# Reading side-chain replacements in a LolA minibinder

The target is the outer membrane lipoprotein carrier protein LolA from Flavobacteriales.

Target sequence: MNKYYSLFFFLFFLSVASQNDVMNIKKMYESISSYNLDYSLIISTQKDNQDVKIIEESGTMFGNNSSFKIKHENMDVISDGKKIYNIIHNIKEINITEYSENNLWNPVYIFKNFLERINSDLITQKKDYIKVKFLDSDLERTYTFFLDKNYNIFKLELNTEESKSKTTILINKLQFTDETFNINFDNSIYKEYYLNFL

Starting binder sequence: MSPEEEGERRAKFLQRLQMAIFLLPRAFKLFAENGFDTNDEDAIIDFVLDGAANIFGPIAPDQEAEARRNLRRRLRKLKRAAQ

Computed backbone of the complex, before any changes:
């Protein structure tokens, strides 16, 4: 039996499968307008070749291309597309910045970059999932997307080369919708809060 | 550097600082719950800066002092609120 024929066909089929995966992922996620997601944020460190969880918290998020709302433990993040408000309830403080194009807080930007950059060379096939890893040099960080065999994103790992910790976002629920969310910051709710413009 | 490049750099810095601020209340709580010295403010600040760097990218070395002053001010507010 010639092992070189088997290796050649194996490498060829992996290339075709990865090209099909790229096409299917792009088709599944091509029309992002509004989204609704439930997540778990996990920050862990490496000790003795094992992840040790330091932070594990859950949140919900919904939004569109320019505006969004995050509800997370004792904190909320709201953007109306002009400003981003980090609301810290236990100290009654709101930290405010201007919203910029390609804002890091809005996952629509991350998804658009993912779809623009994905190609077959970035895909690793595993038995039960697909892994896509790329470096975003503009943000100086690595993204690793984990998709099930139906192309549902279920996990995102984030890190930089210099970091001593790893950040994992578990996607517990992700829905895209045509619903228009009206997302505003209402000053009257937060009368007692200190506004800190950063 | 151009005004546009300065503006983009400032925007990225502020977003990264906001992410560290987002992590700070939980990091403070975890340090207290696990018996760490919450008077070691730099340890808590180091932790949130590292976590924020993973999520939004690292704060540049020449911006770090401003970030740490900002985080320390808020950390002290969190400590007072917990008393």
């Amino acid at each position: 039996m010639n092992k070189y024929y088997s290796l050649f066909f194996f490498l060829f089929f992996l290339s075709v499968a990865s090209q099909n995966d790229v096409m299917n992922i792009k088709k599944m996620y091509e029309s992002i307008s509004s989204y609704n997601l439930d997540y778990s944020l996990i920050i862990s460190t490496q000790k003795d070749n094992q992840d040790v969880k330091i932070i594990e918290e859950s949140g919900t998020m919904f939004g569109n291309n320019s505006s969004f709302k995050i509800k997370h433990e004792n904190m909320d993040v709201i953007s109306d597309g002009k400003k981003i408000y980090n609301i810290i309830h236990n100290i009654k403080e709101i930290n405010i910045t201007e919203y910029s194009e390609n804002n890091l807080w809005n996952p629509v930007y991350i998804f658009k970059n993912f779809l623009e950059r994905i190609n077959s060379d970035l895909i690793t096939q595993k038995k039960d999932y697909i892994k896509v890893k790329f470096l975003d040099s503009d943000l100086e960080r690595t993204y690793t997307f984990f998709l099930d065999k139906n192309y549902n994103i279920f996990k995102l790992e984030l890190n930089t080369e210099e970091s001593k910790s790893k950040t994992t976002i578990l996607i517990n629920k992700l829905q895209f919708t045509d619903e228009t969310f009206n997302i505003n910051f209402d000053n009257s709710i937060y009368k007692e809060y200190y506004l800190n413009f950063l | 550097m151009s005004p546009e490049e300065e503006g983009e750099r400032r925007a990225k810095f502020l977003q990264r600082l906001q992410m560290a601020i987002f992590l700070l209340p939980r990091a403070f709580k975890l340090f207290a719950e696990n018996g760490f010295d919450t008077n070691d403010e730099d340890a808590i600040i180091d932790f949130v800066l590292d976590g924020a760097a993973n999520i939004f990218g690292p704060i540049a070395p020449d911006q770090e002092a401003e970030a740490r002053r900002n985080l320390r001010r808020r950390l002290r507010k969190l400590k007072r609120a917990a008393q």

All structures and binding effects described here are computed predictions, and none has been measured.

## p.Gln15Glu

Q: What happens when Gln15, in the binder's first helix, becomes a negatively charged glutamate?

A: Computed binding goes up, and this variant becomes the incumbent, the design to build on and beat. Like glutamine, Glu15 rests against target Asn103 and Leu104 and hydrogen-bonds to the Leu104 backbone, but it loses the bond to target Ser100. The benefit may be indirect, since binder Gln18 gains a hydrogen bond to target Asn86 and contact with Asn95.

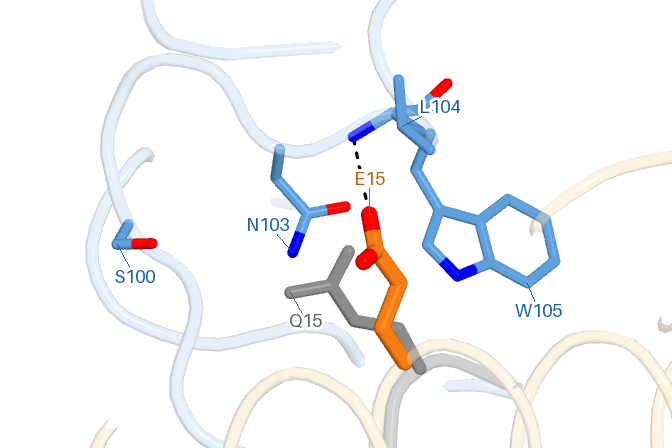
The p.Gln15Glu replacement beside target Ser100, Asn103 and Leu104, with the old side chain gray, the new one orange and target residues blue. In every panel, a dashed line is a polar contact in that particular model; the discussion ignores those that don't recur across predictions.

## p.Met19Ile/p.Phe31Leu/p.Ile55Val

Q: Can binder Met19, Phe31 and Ile55 be traded for other hydrophobic residues: isoleucine, leucine and valine?

A: The trade is predicted to diminish binding, so the incumbent stays. Ile19 still meets target Trp105, but Leu31 loses target Ile54, and the shorter Val55 no longer reaches target Leu158 and Thr167. Binder Arg26 also loses its salt bridge to target Glu57. Looser packing is a plausible cause, though no single replacement can be blamed.

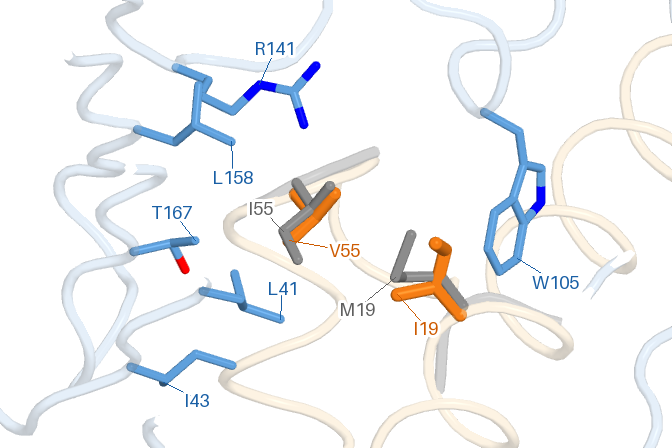
The p.Ile55Val/p.Met19Ile replacements with target Trp105, Arg141, Leu158 and Thr167.

## p.Arg26Leu

Q: What if Arg26, in the binder's first helix, gives up its charge and becomes leucine?

A: This is predicted to boost binding, and Leu26 joins Glu15 in the incumbent. Leucine keeps arginine's packing against target Ile55 and Glu57. It cannot form the salt bridge to Glu57, but binder Lys29 takes that over, while binder Pro25 gains contact with target Ile88. A nonpolar side chain may suit this spot when a neighbor can supply the charge.

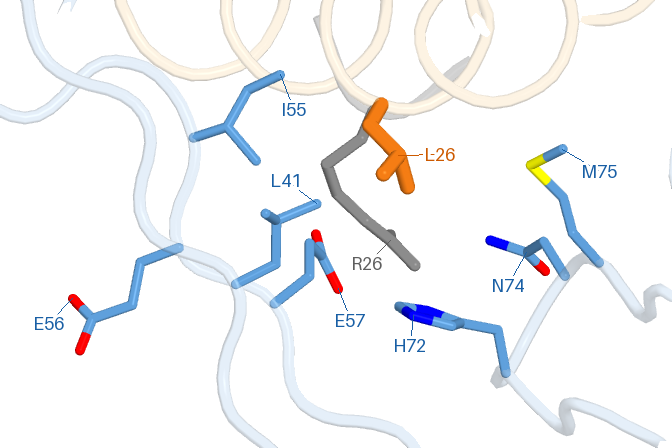
The p.Arg26Leu replacement near target Ile55, Glu57 and Met75.

## p.Leu14Arg/p.Leu30Gly/p.Ala53Arg

Q: How does the binder fare with arginines at 14 and 53 and glycine at 30?

A: It is more likely to bind, by the model, and all three replacements are carried forward. Arg14 lies against target Leu198, as leucine did. Gly30 gives up packing on target Ile54 and Ile55, only grazing the former, and Arg53 loses alanine's backbone hydrogen bond to target Arg141. Binder Ile21 gains contact with target Leu198, but the contacts do not readily explain the result.

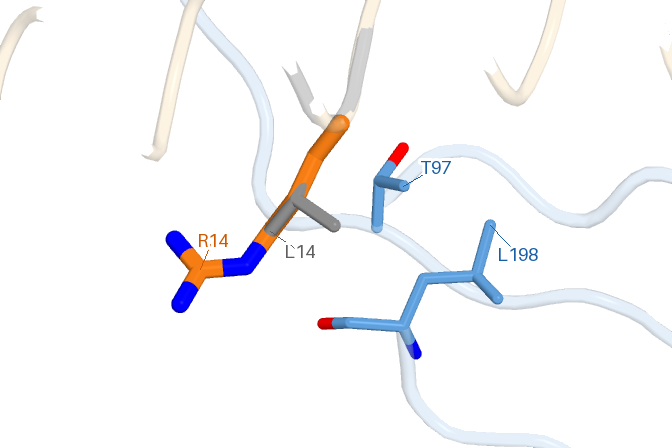
The p.Leu14Arg replacement with target Thr97 and Leu198.

## p.Ile21Phe/p.Ile55Leu/p.Lys77Arg

Q: What comes of one replacement in each binder helix: phenylalanine at 21, leucine at 55 and arginine at 77?

A: Computed binding is about the same, and the incumbent stands. Each newcomer keeps the old target partners: Asn95 and Leu198 for Phe21; Arg141, Leu158 and Thr167 for Leu55; Ile91 and Glu93 for Arg77. Notice that leucine at 55 preserves the packing that valine lost.

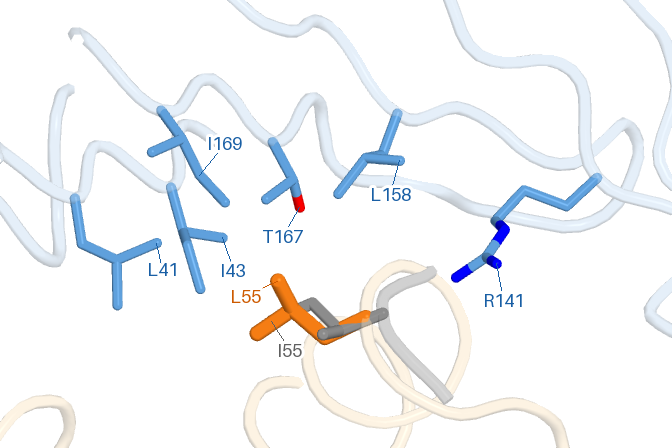
The p.Ile55Leu replacement among target Arg141, Leu158 and Thr167.

## p.Phe56Met

Q: Does it matter if Phe56, in the binder's second helix, becomes methionine?

A: The predicted effect is neutral, so Phe56 remains. Both side chains lie against target Leu104 and Trp105, which suggests that hydrophobic bulk serves here with or without an aromatic ring.

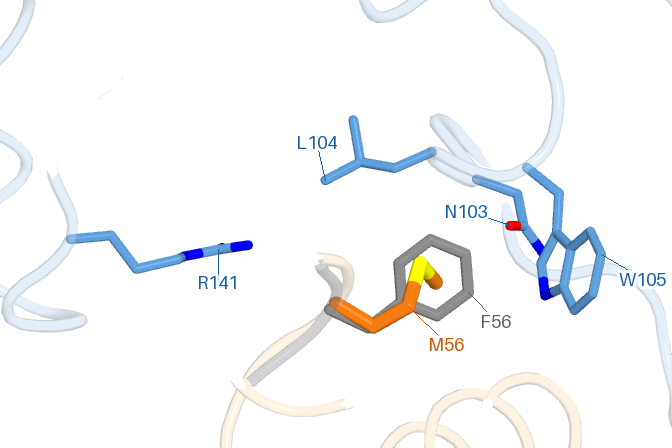
The p.Phe56Met replacement beside target Leu104 and Trp105.

## p.Arg14Leu

Q: What if binder Arg14 alone returns to leucine?

A: Predicted binding hardly moves, and the incumbent keeps arginine. Leu14 retains target Leu198 and adds Thr97, while binder Ile21 loses its contact with Leu198. Arg14 therefore seems unnecessary for the earlier gain.

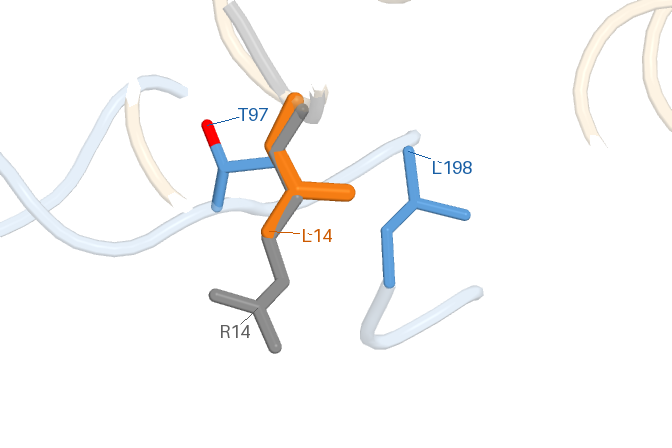
The p.Arg14Leu replacement next to target Thr97 and Leu198.

## p.Phe22Ser/p.Leu23Ser/p.Phe56Lys

Q: Suppose binder Phe22 and Leu23 become serines and Phe56 becomes lysine. What follows?

A: Computed binding goes down sharply, and the variant is dropped. Phe22 nestled among target His72, Met75, Val77 and Trp105; serine keeps only Met75 of these. Ser23 loses target Ile43 and scarcely reaches target Ile55, while Lys56 loses target Leu104. New hydrogen bonds, from Ser22 to target Asn86 and from Lys56 to target Asn103, apparently cannot repay the lost hydrophobic burial. Each replacement's share of the cost is unknown.

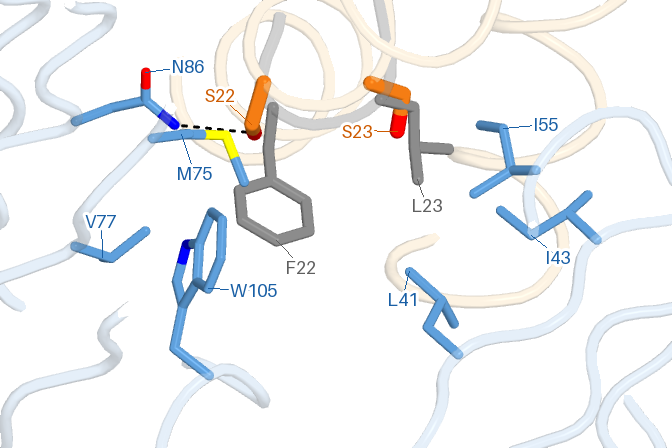
The p.Phe22Ser/p.Leu23Ser replacements with target Ile43, Ile55, Met75, Val77, Asn86 and Trp105.

## p.Arg14Ile/p.Pro25Tyr/p.Asn54Glu

Q: What do isoleucine at 14, tyrosine at 25 and glutamate at 54 do for the binder?

A: Together they are expected to hurt binding, so none is kept. Ile14 still touches target Leu198, and Tyr25 keeps proline's partners, target Met75 and Ile88. Glu54 makes hydrogen bonds of its own but loses those asparagine made to target Thr160 and the Ser165 backbone. Asparagine's side chain both donates and accepts, whereas charged glutamate only accepts. That may matter here, although the other replacements could contribute.

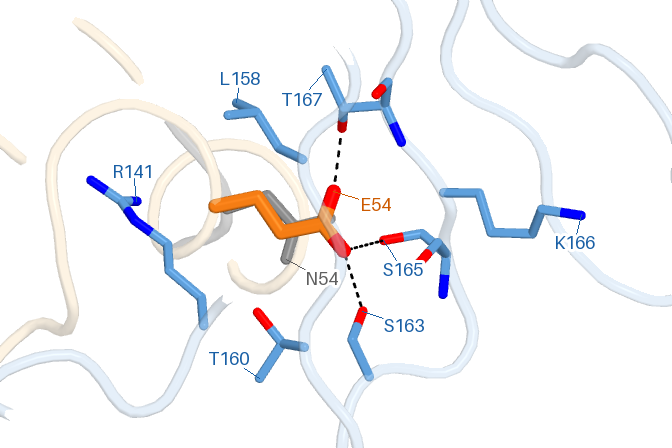
The p.Asn54Glu replacement among target Thr160, Ser163, Ser165 and Thr167.

## p.Arg53Ala

Q: And if Arg53, in the binder's second helix, returns to alanine?

A: The model sees little difference in binding, and Arg53 stays. Arginine only brushes target Glu140 and Thr160, and alanine only brushes Arg141 and Thr160. Since either new arginine can be reverted without cost, Gly30 becomes the likeliest source of their joint gain, though it is not tested alone.

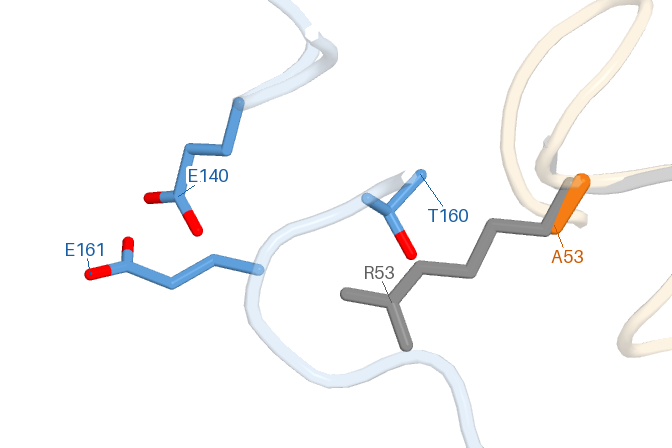
The p.Arg53Ala replacement near target Glu140, Thr160 and Glu161.

## p.Ile21Ala/p.Pro25Met/p.Gly51Asn

Q: What if binder Ile21 shrinks to alanine while Pro25 grows to methionine and Gly51 to asparagine?

A: The predicted effect is negative, leaving the incumbent in place. Ala21 loses the packing against target Asn95 and Leu198, and Met25 exchanges target Ile88 for Asn74. Asn51 reaches target Ile43 and Ser165, but binder Leu23 loses its own contact with Ile43. Lost nonpolar packing may outweigh the additions.

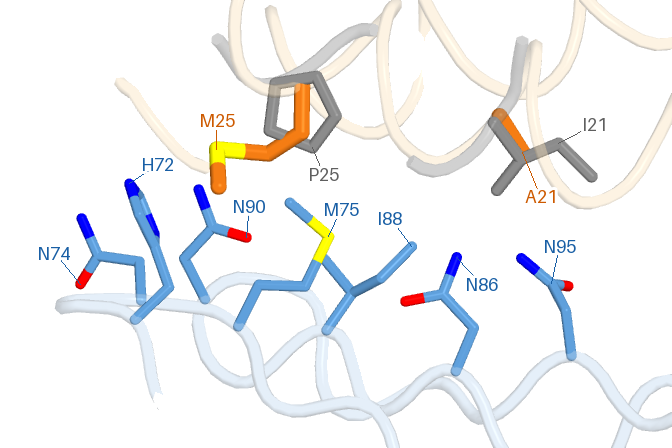
The p.Pro25Met/p.Ile21Ala replacements with target Asn74, Met75, Ile88 and Asn95.

## p.Gln18Leu/p.Phe22Val/p.Ile55Leu

Q: How does a binder with leucines at 18 and 55 and valine at 22 compare?

A: It is about as likely to bind, by the model, and is not adopted. Leu18 loses glutamine's hydrogen bonds but sits against target Ile84, Asn86, Trp105 and Leu198. Val22 keeps target Met75 and Trp105 while losing His72 and Val77, and Leu55 preserves the existing contacts. Either these losses are cheap, or the nonpolar surface of Leu18 offsets them.

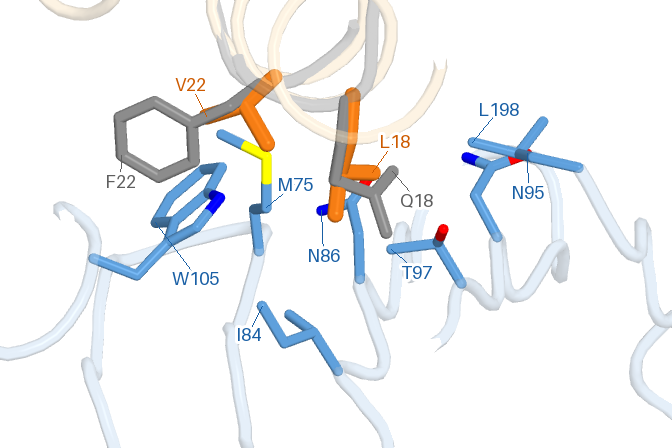
The p.Gln18Leu/p.Phe22Val replacements among target Met75, Ile84, Asn86 and Trp105.

## p.Glu15Asp/p.Phe31Ile/p.Lys77Ile

Q: What about aspartate at binder position 15, with isoleucines at 31 and 77?

A: Computed binding holds roughly level, and the incumbent is unchanged. Glu15 by now only skims target Ser100 and Asn103, and aspartate is similarly peripheral. Ile31 maintains contact with target Ile54. Ile77 stays against target Ile91 but gives up the salt bridge to Glu93.

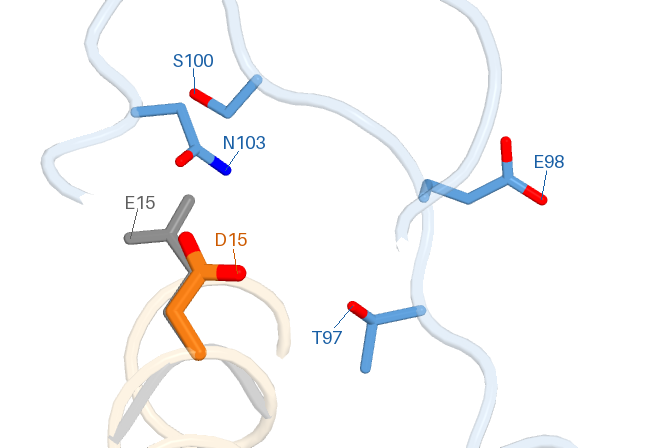
The p.Glu15Asp replacement near target Thr97, Glu98, Ser100 and Asn103.

## p.Lys77Ile

Q: What does replacing Lys77 with isoleucine, in the binder's third helix, do alone?

A: It is expected neither to help nor to hurt, so lysine remains. Again the contact with target Ile91 survives and the salt bridge to Glu93 disappears. That charge pair seems to add little, perhaps because water competes for both partners.

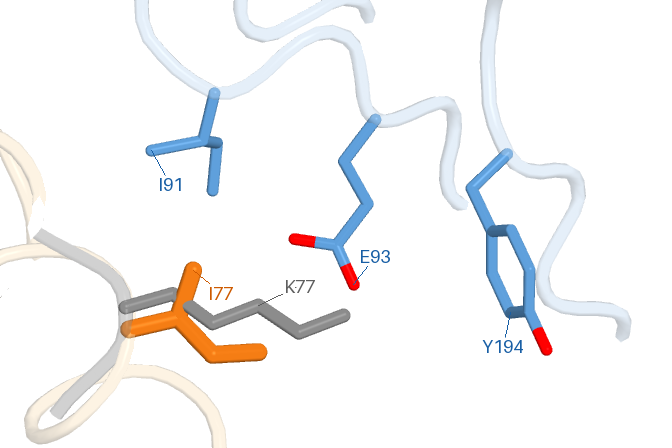
The p.Lys77Ile replacement beside target Ile91 and Glu93.

## p.Glu33Asp/p.Asn34Leu/p.Arg74Ile

Q: What results when binder Glu33 becomes aspartate, Asn34 leucine and Arg74 isoleucine?

A: Predicted binding is essentially unchanged, and the incumbent holds. Position 33 has no lasting target contact in either form. Leu34 trades target Val52 and a hydrogen bond to the Lys53 backbone for packing on Ile54. Ile74 loses arginine's salt bridge to target Glu93 and hydrogen bond to Asn95, so these polar links appear dispensable in this combination.

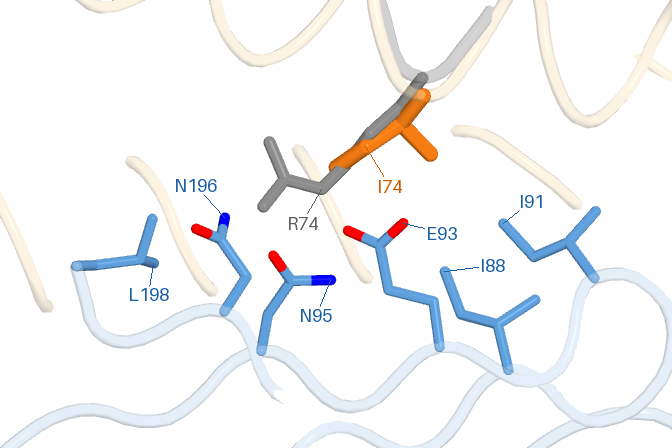
The p.Arg74Ile replacement with target Ile88, Ile91, Glu93 and Asn95.

## What LolA wants from a binder

The best design carries p.Leu14Arg/p.Gln15Glu/p.Arg26Leu/p.Leu30Gly/p.Ala53Arg and is, by the model, far more likely to bind than the start.

Final binder sequence: MSPEEEGERRAKFRERLQMAIFLLPLAFKGFAENGFDTNDEDAIIDFVLDGARNIFGPIAPDQEAEARRNLRRRLRKLKRAAQ

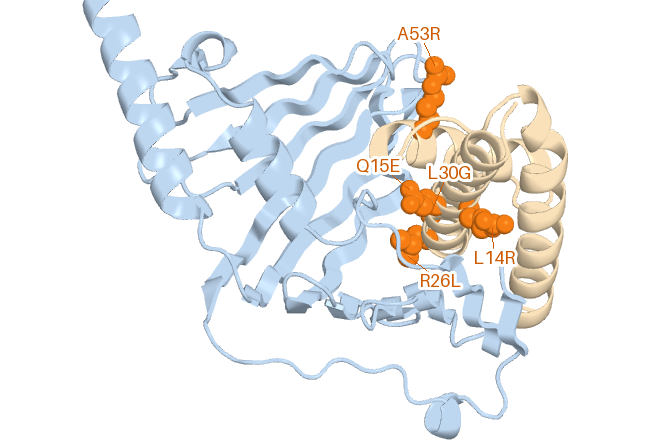
The whole final complex, with the target pale blue, the binder pale orange and side chains that differ from the start as orange spheres.

The predictions favor a hydrophobic face on the binder's first two helices. Binder Met19, Phe22 and Phe56 gather around target Trp105, binder Leu23 and Phe47 cover target Ile43 and Ile55, and binder Ile55 meets target Leu158. Methionine serves at binder position 56, and valine at 22, phenylalanine at 21 and leucine at 55 are tolerated in the combinations tried.

Single replacements favor glutamate over glutamine at binder position 15 and leucine over arginine at 26, where neighboring Lys29 can pair with target Glu57. Support for Gly30 is indirect. Binder Asp50 and Asn54 supply short polar side chains for the target loop around Ser163 and Ser165, while binder positions 14, 53, 74 and 77 look permissive.

Above all, the predictions argue against making binder positions 22, 23 and 56 polar together. They also suggest caution in shrinking binder Ile21 or Ile55, replacing Pro25 or putting glutamate at 54, though each of those warnings comes from a variant with several replacements.